The binder covers a mostly helical surface of an HK97 gp10 family phage protein, where a patch of valines, alanines, leucines and methionines is bordered by charged side chains. The binder has 64 residues and three helices. All structures and binding outcomes here come from computational prediction, not from measurement.

Target sequence: MDTEGEFAPATAAAARERYAALGSTAQVVVREVAKAMAMDADEYDRRVTNGVIETARDALFASLLEVRVGSRTEYESWLAEEGYDETAVEEVGSEHVGNVVWHAAPTGAVVAATFQDERRAAVGTLRRQAFGRVYRDLVAGSGDDDEADADGGDDADSGPDER

Starting binder, the first running best: DEEEEDEDEDVLRLLRRLGRRNKETFLEVLIPIFMAIFGDDFFDDKEVRREIREIYKAIIKRLQ

In silico complex, binder last:
Amino acid sequence: MDTEGEFAPATAAAARERYAALGSTAQVVVREVAKAMAMDADEYDRRVTNGVIETARDALFASLLEVRVGSRTEYESWLAEEGYDETAVEEVGSEHVGNVVWHAAPTGAVVAATFQDERRAAVGTLRRQAFGRVYRDLVAGSGDDDEADADGGDDADSGPDER
Amino acid sequence: DEEEEDEDEDVLRLLRRLGRRNKETFLEVLIPIFMAIFGDDFFDDKEVRREIREIYKAIIKRLQ
Repeated sequence: MDTEGEFAPATAAAARERYAALGSTAQVVVREVAKAMAMDADEYDRRVTNGVIETARDALFASLLEVRVGSRTEYESWLAEEGYDETAVEEVGSEHVGNVVWHAAPTGAVVAATFQDERRAAVGTLRRQAFGRVYRDLVAGSGDDDEADADGGDDADSGPDER
Repeated sequence: DEEEEDEDEDVLRLLRRLGRRNKETFLEVLIPIFMAIFGDDFFDDKEVRREIREIYKAIIKRLQ
């Protein structure tokens, strides 16, 4: 069982703090891409929107996430040892595929995917899945832009059927 | 903006570590950024991946 990555936040607050801290990094990466493509200032102002910066921040955050890679036996043993039950797990892929990549989120969820041979692609895909399923709402949830979410004192549970 | 330049150097040091230690992870960061900026201009996945690799090389060289 192998571990890759630098970041496994224990709380939603830790995730939000890291996401906020990546704003400068996101801007630098976007600027370096623009420089490499020889973009002038007018083209930069036209093409580089806040959405582009946000896309960069999301990708950087996801790329830092700690993931574990192992056999299905190692994965199932890890779940049992850590105390996760089946309701906490969001797994994509066939249970008959022998390799698993997974991430334990601060919400108590485990996001997992199976793969046969292409570990590097599986790690990247899992990080994107974890960001989309767990972190996107988590890092944006403090904004209060959802006007009707008065009953949604949604803690960081992974309750997808929240009204 | 000079404060941004100082932060940029610290950030570039982080990116140099990320890009040198895990090239494929950094390439996967560059792909969505490139597509967000230029996706409408390119139709061929091979062309996009070639550009991403050239962008990676240019960034790593600049982060010397």

The binder's second helix has A36 against target V52 and T55, and F38 against target M37, M39 and R47. Are A to M at position 36 and F to L at position 38 likely to make it stickier?

Prediction: No, likely far less sticky. The mutant has no reliable placement on the target. Methionine may crowd a tight spot, or leucine may cover less than the ring did. The edits were not tested separately.

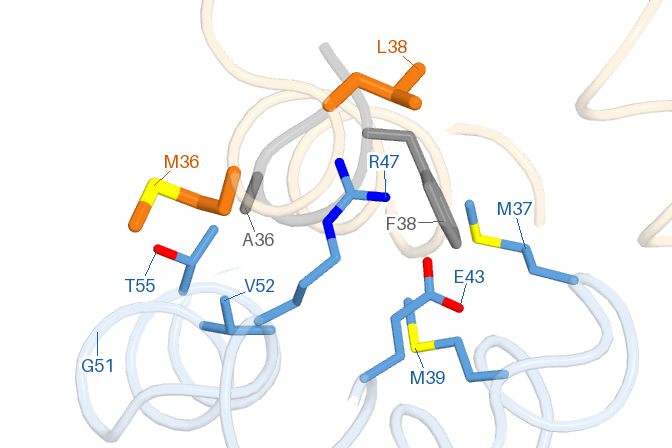
A to M at position 36 and F to L at position 38 near target M37, M39, R47, V52 and T55, with old side chains gray, new ones orange and target residues blue. Only one of the repeated predictions is pictured each time, with dashes for its possible hydrogen bonds; a bond that most other predictions lack is treated as absent in the text.

Binder R17, in the first helix, forms a salt bridge with target E6, as does R62, in the third, with target E32. How does a mutant with R to E at position 17 and R to Q at position 62 fare against the running best?

Prediction: It fares far worse. No dependable complex emerges. Neither bridge can survive, and the new glutamate could repel target E6, though either edit might be responsible.

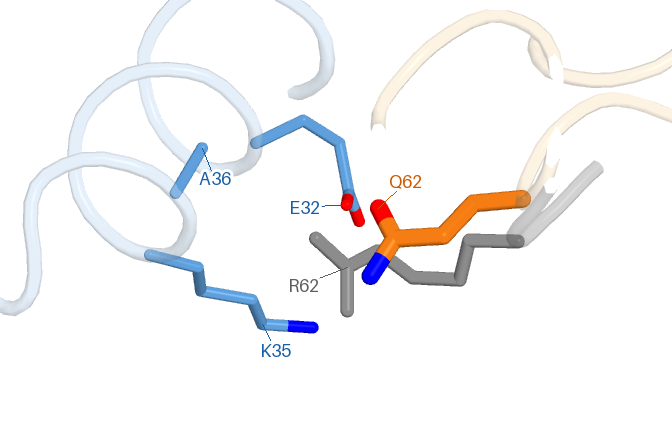
R to Q at position 62, near target E32, K35 and A36.

Binder I33, in the second helix, rests on target V29, V33 and A56. Is I to M at position 33 better, worse or the same for predicted binding?

Prediction: Much worse. The binder's placement becomes uncertain. Both residues are hydrophobic, so this patch probably favors the branched shape of isoleucine over a longer, more flexible chain.

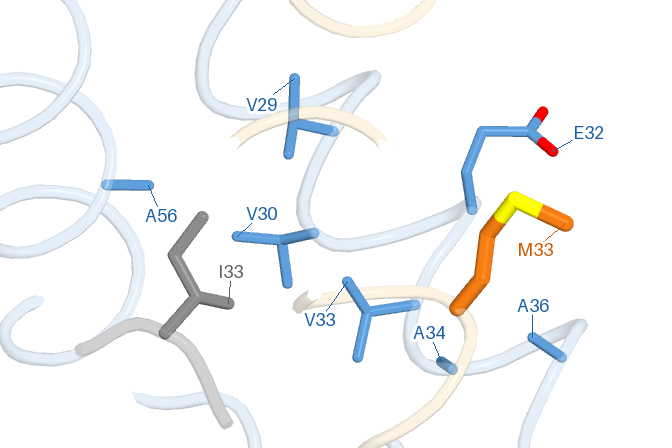
I to M at position 33, overlaid on the earlier pose, near target V29, V33 and A56.

In the second helix, binder E28 grazes target R120, A121 and G124, while binder A36 meets target V52 and T55. Do E to R at position 28 and A to I at position 36 tighten or loosen the modelled complex?

Prediction: They loosen it greatly, leaving no convincing arrangement. Arginine could repel target R120 and isoleucine could be too bulky, but their effects cannot be separated.

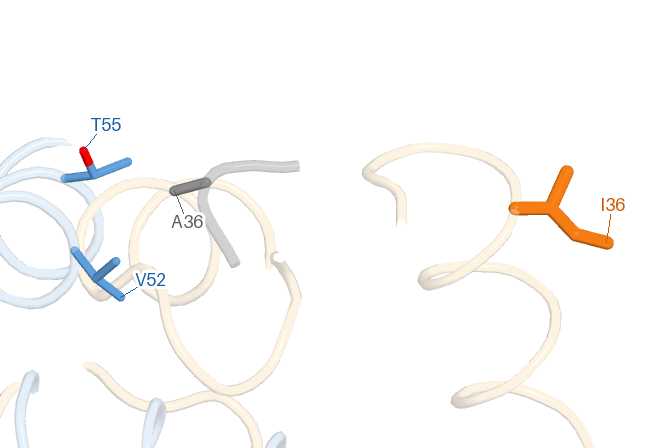
A to I at position 36, overlaid on the earlier pose, near target V52 and T55.

Binder E24, in the second helix, lies against target R120 and forms a salt bridge with it. Would ordering E to D at position 24 be expected to give a better binder?

Prediction: No, a far worse one. Aspartate keeps both interactions, but binder I33 loses target V33, and binder D41 loses its bridge to target R47. The shorter side chain may pull the helix out of position.

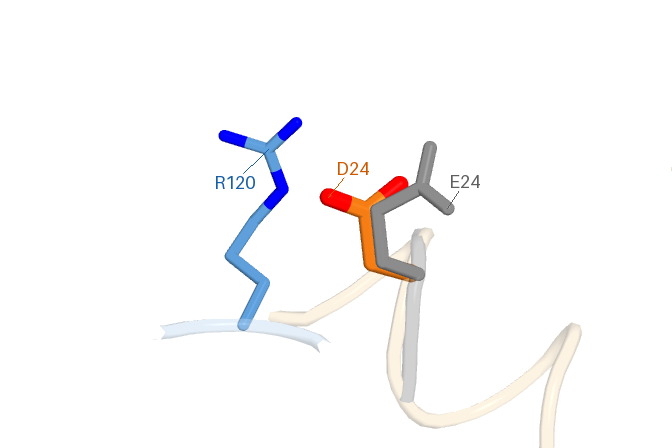
E to D at position 24, beside target R120.

Binder L30, in the second helix, only brushes target V29 and V33. Is the mutant with L to M at position 30 predicted to bind more strongly?

Prediction: No, it appears to bind far more weakly, with no trustworthy docking. Such light contacts do not explain the loss. Leucine may help support the binder's own fold.

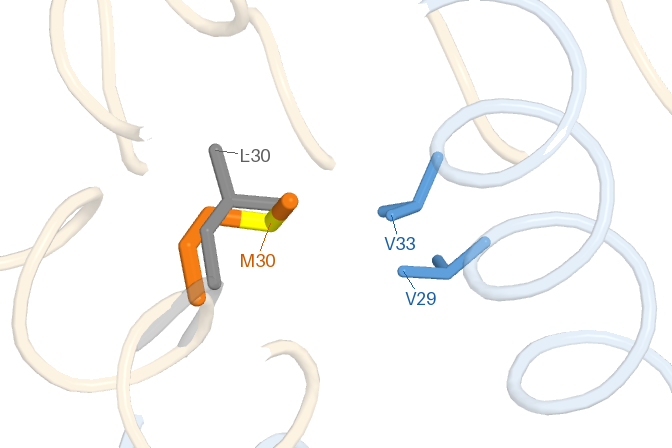
L to M at position 30, near target V29 and V33.

Binder I59, in the third helix, leans on target E32. Is I to F at position 59 likely to make the binder stickier?

Prediction: No, likely much less sticky. The model cannot place this mutant with confidence. A rigid aromatic ring may not fit the space that isoleucine occupies.

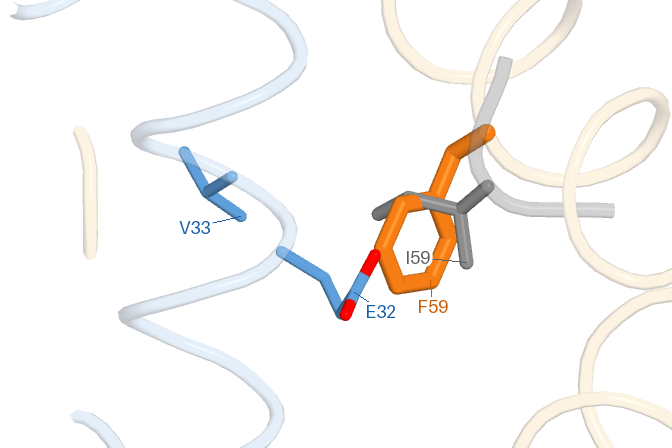
I to F at position 59, near target E32 and V33.

Binder P32, in the second helix, makes glancing contact with target T55 and A59. How does P to D at position 32 fare against the running best?

Prediction: It fares better and becomes the running best. Aspartate settles against target A59 and forms a salt bridge with target R128. That pairing probably helps, and removing proline, which lacks a backbone amide hydrogen, may also steady the helix.

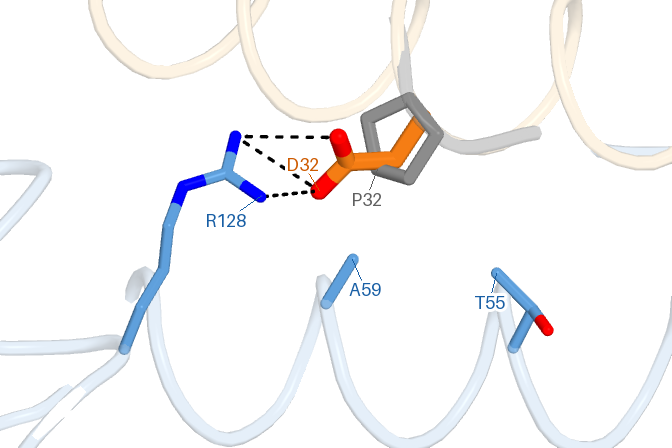
P to D at position 32, near target T55, A59 and R128.

Binder T25, in the second helix, touches target S63. Is T to E at position 25 better, worse or the same for predicted binding?

Prediction: About the same, so threonine stays. Glutamate forms salt bridges with target R120 and R127, but gives up the S63 contact and approaches the negatively charged target E4. These effects may cancel.

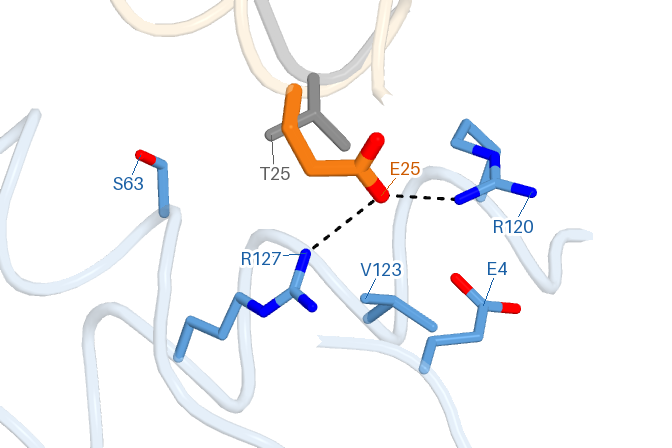
T to E at position 25, near target E4, S63, R120 and R127.

Binder V11, in the first helix, rests on target S24, T25 and V28. Binder R62 pairs with target E32, close to the positive target K35. Do V to A at position 11 and R to L at position 62 tighten or loosen the modelled complex?

Prediction: Neither; it is essentially unchanged, and the edits are dropped. Alanine keeps target T25 and V28, and leucine lies against target E32. Relief from K35 repulsion may offset the lost salt bridge.

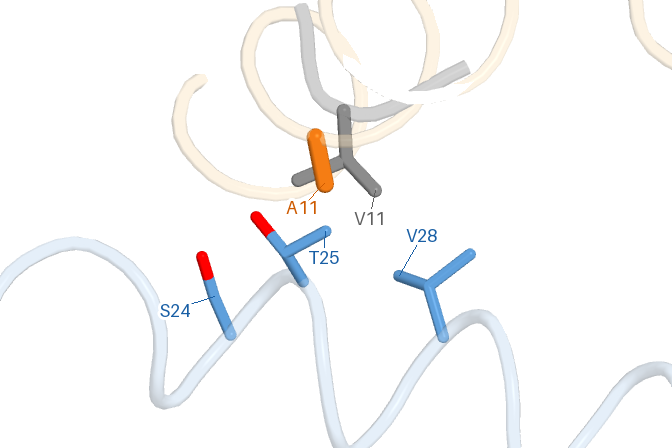
V to A at position 11, near target S24, T25 and V28.

Binder N22, in a loop, skims target E4, while binder R49, in the third helix, has no lasting target contact. Would ordering N to Y at position 22 with R to A at position 49 be expected to give a better binder?

Prediction: Yes, a better binder, and both edits join the running best. Tyrosine lies against target E6, while alanine makes no steady contact. The ring may add buried surface and alanine may favor the helix, but neither can be credited alone.

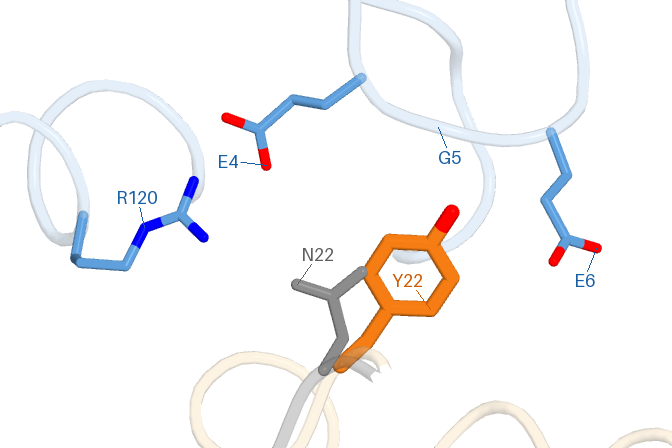
N to Y at position 22, near target E4, G5, E6 and R120.

Binder I59 rests on target E32, which also pairs with binder R62. Is the mutant with I to E at position 59 and R to G at position 62 predicted to bind more strongly?

Prediction: No, it appears to bind far more weakly, and its placement is unreliable. Glutamate could repel target E32, while glycine removes the side chain and tends to destabilize helices. Either or both could matter.

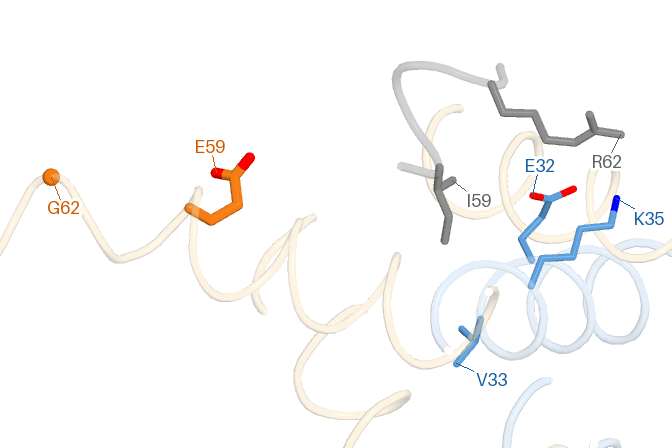
I to E at position 59 and R to G at position 62, overlaid on the earlier pose, near target E32, V33 and K35.

Binder L18, in the first helix, lightly touches target L60, S63 and L64. Is L to S at position 18 likely to make the binder stickier?

Prediction: No, likely less sticky. Serine only grazes target E6. Binder V11 loses target S24 and V28, and binder L15 loses target V29, suggesting that leucine helps seat the whole helix.

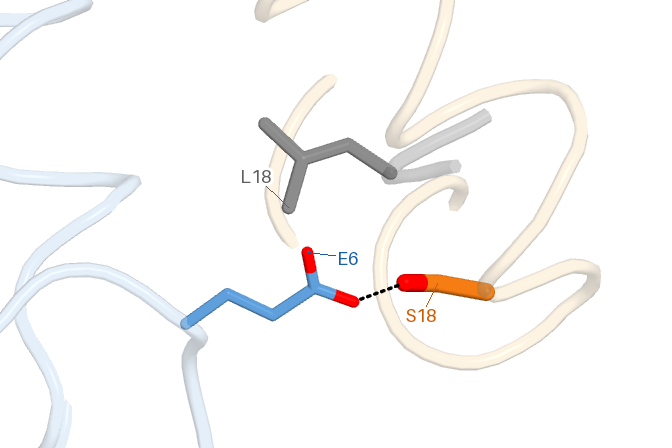
L to S at position 18 near target E6, with the old binder overlaid on the new pose.

Binder R21, in the first helix, has no persistent target contact. How does R to K at position 21 fare against the running best?

Prediction: It fares about equally, and arginine stays. Lysine also makes no steady contact and keeps the positive charge, so the target probably sees little difference.

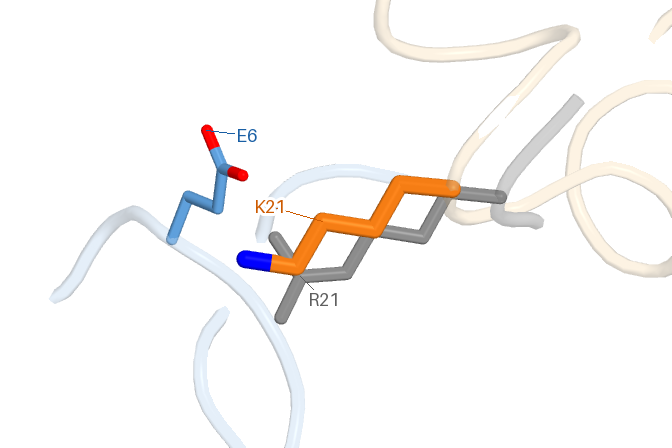
R to K at position 21, shown with target E6.

Binder E28 brushes target R120, G124 and R128, and binder R62 pairs with target E32. Is E to D at position 28 with R to H at position 62 better, worse or the same for predicted binding?

Prediction: About the same, and neither is kept. Aspartate just reaches target R128, while histidine lies against target E32 and hydrogen-bonds to it. As with leucine earlier, a salt bridge from position 62 seems dispensable.

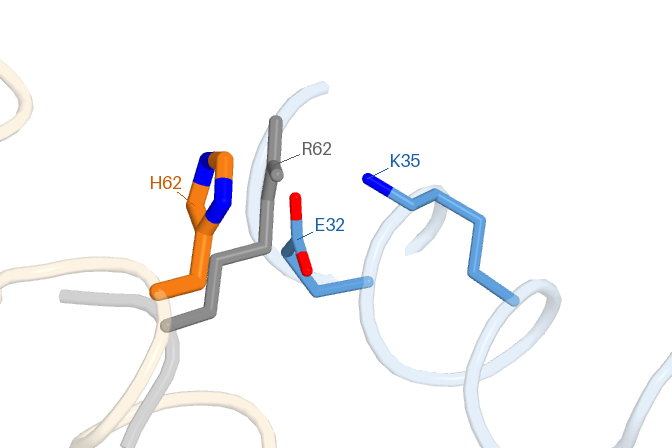
R to H at position 62, near target E32 and K35.

Binder L15, in the first helix, contacts target T25 and V29. Binder V29, in the second, contacts target A59 and L60. Do L to V at position 15 and V to Y at position 29 tighten or loosen the modelled complex?

Prediction: They loosen it sharply. The new valine hardly reaches target V29, and tyrosine keeps target A59 but loses L60. Binder V11 also loses target S24, and binder R17 its packing against target E6. Too little reach, too much bulk or both may unsettle the fit.

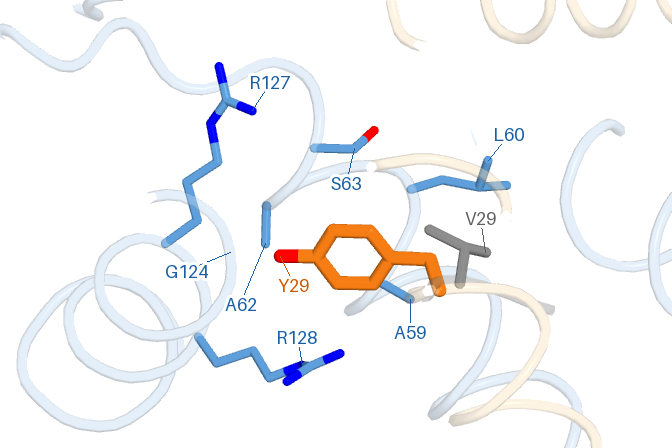
V to Y at position 29, near target A59, L60, S63 and R128.

Binder L12, in the first helix, makes no regular contact with the target. Would ordering L to K at position 12 be expected to give a better binder?

Prediction: No, an equivalent one, so leucine remains. Lysine finds no steady partner either, probably because this position lies outside the interface.

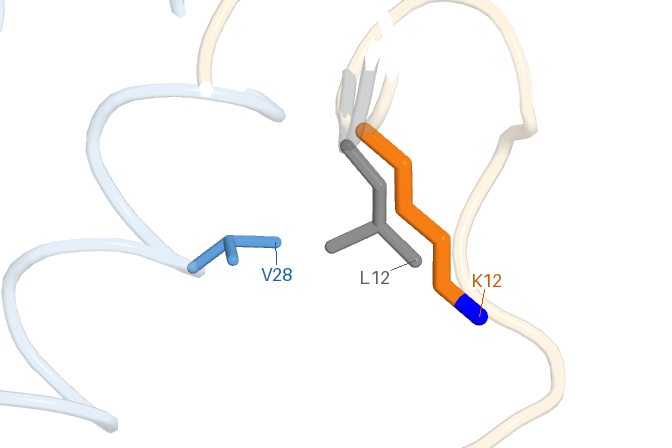
L to K at position 12, shown with target V28.

Binder R17 lies against target E6 and forms a salt bridge with it. Is the mutant with R to H at position 17 predicted to bind more strongly?

Prediction: No, it appears comparable, and arginine is retained. Histidine keeps the packing and hydrogen-bonds to target E6, which apparently substitutes for the charge pair.

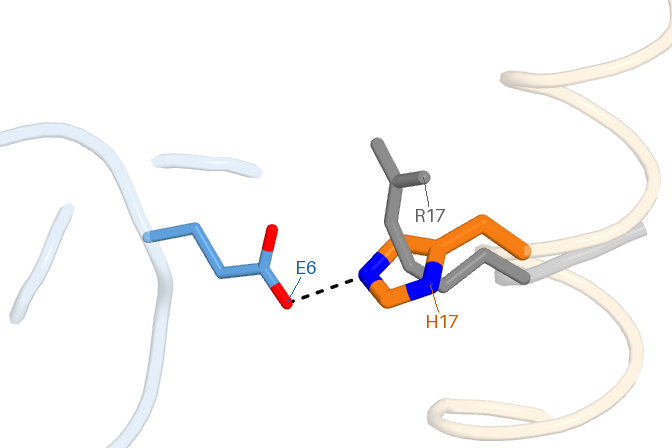
R to H at position 17, beside target E6.

Binder A36 sits against target V52 and T55. Is A to W at position 36 likely to make the binder stickier?

Prediction: No, likely far less sticky, with no credible placement. This single edit suggests there is little room here, consistent with the paired mutants carrying methionine or isoleucine.

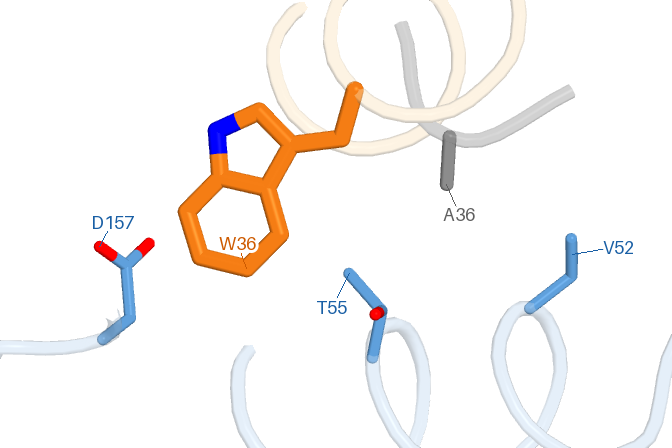
A to W at position 36, overlaid on the earlier pose, near target V52 and T55.

The best design overall carries N to Y at position 22, P to D at position 32 and R to A at position 49. It is predicted to bind better than the start, with a confidently modelled interface.

Final binder: DEEEEDEDEDVLRLLRRLGRRYKETFLEVLIDIFMAIFGDDFFDDKEVAREIREIYKAIIKRLQ

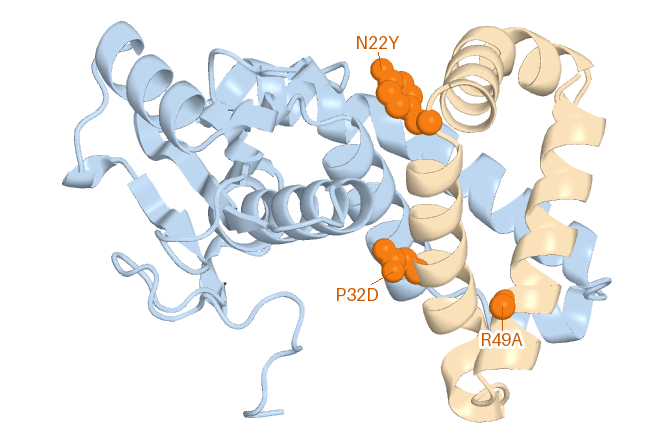
The final complex, with the target pale blue, the binder pale orange and side chains that differ from the start as orange spheres.

The predictions favor a closely fitted hydrophobic center: binder I33 against target V29, V30, V33 and A56, a small alanine at binder position 36, and isoleucine at 59. Leucines at binder positions 18 and 30 matter despite their light contacts. Binder L15, V29, F34, I37, F38 and I55 extend the packing, though none was tested alone.

Around that center, the predictions favor aspartate at binder position 32 facing target R128, and glutamate over aspartate at 24 beside target R120. Binder D41 pairs with target R47. Tyrosine at binder position 22, introduced with alanine at 49, covers target E6. Arginine or histidine suits position 17, while 12, 21, 25 and 62 tolerate some change. The predictions argue against added bulk at 36 or 59, methionine at 30 or 33, serine at 18 and, less certainly, acidic side chains facing target E6 or E32.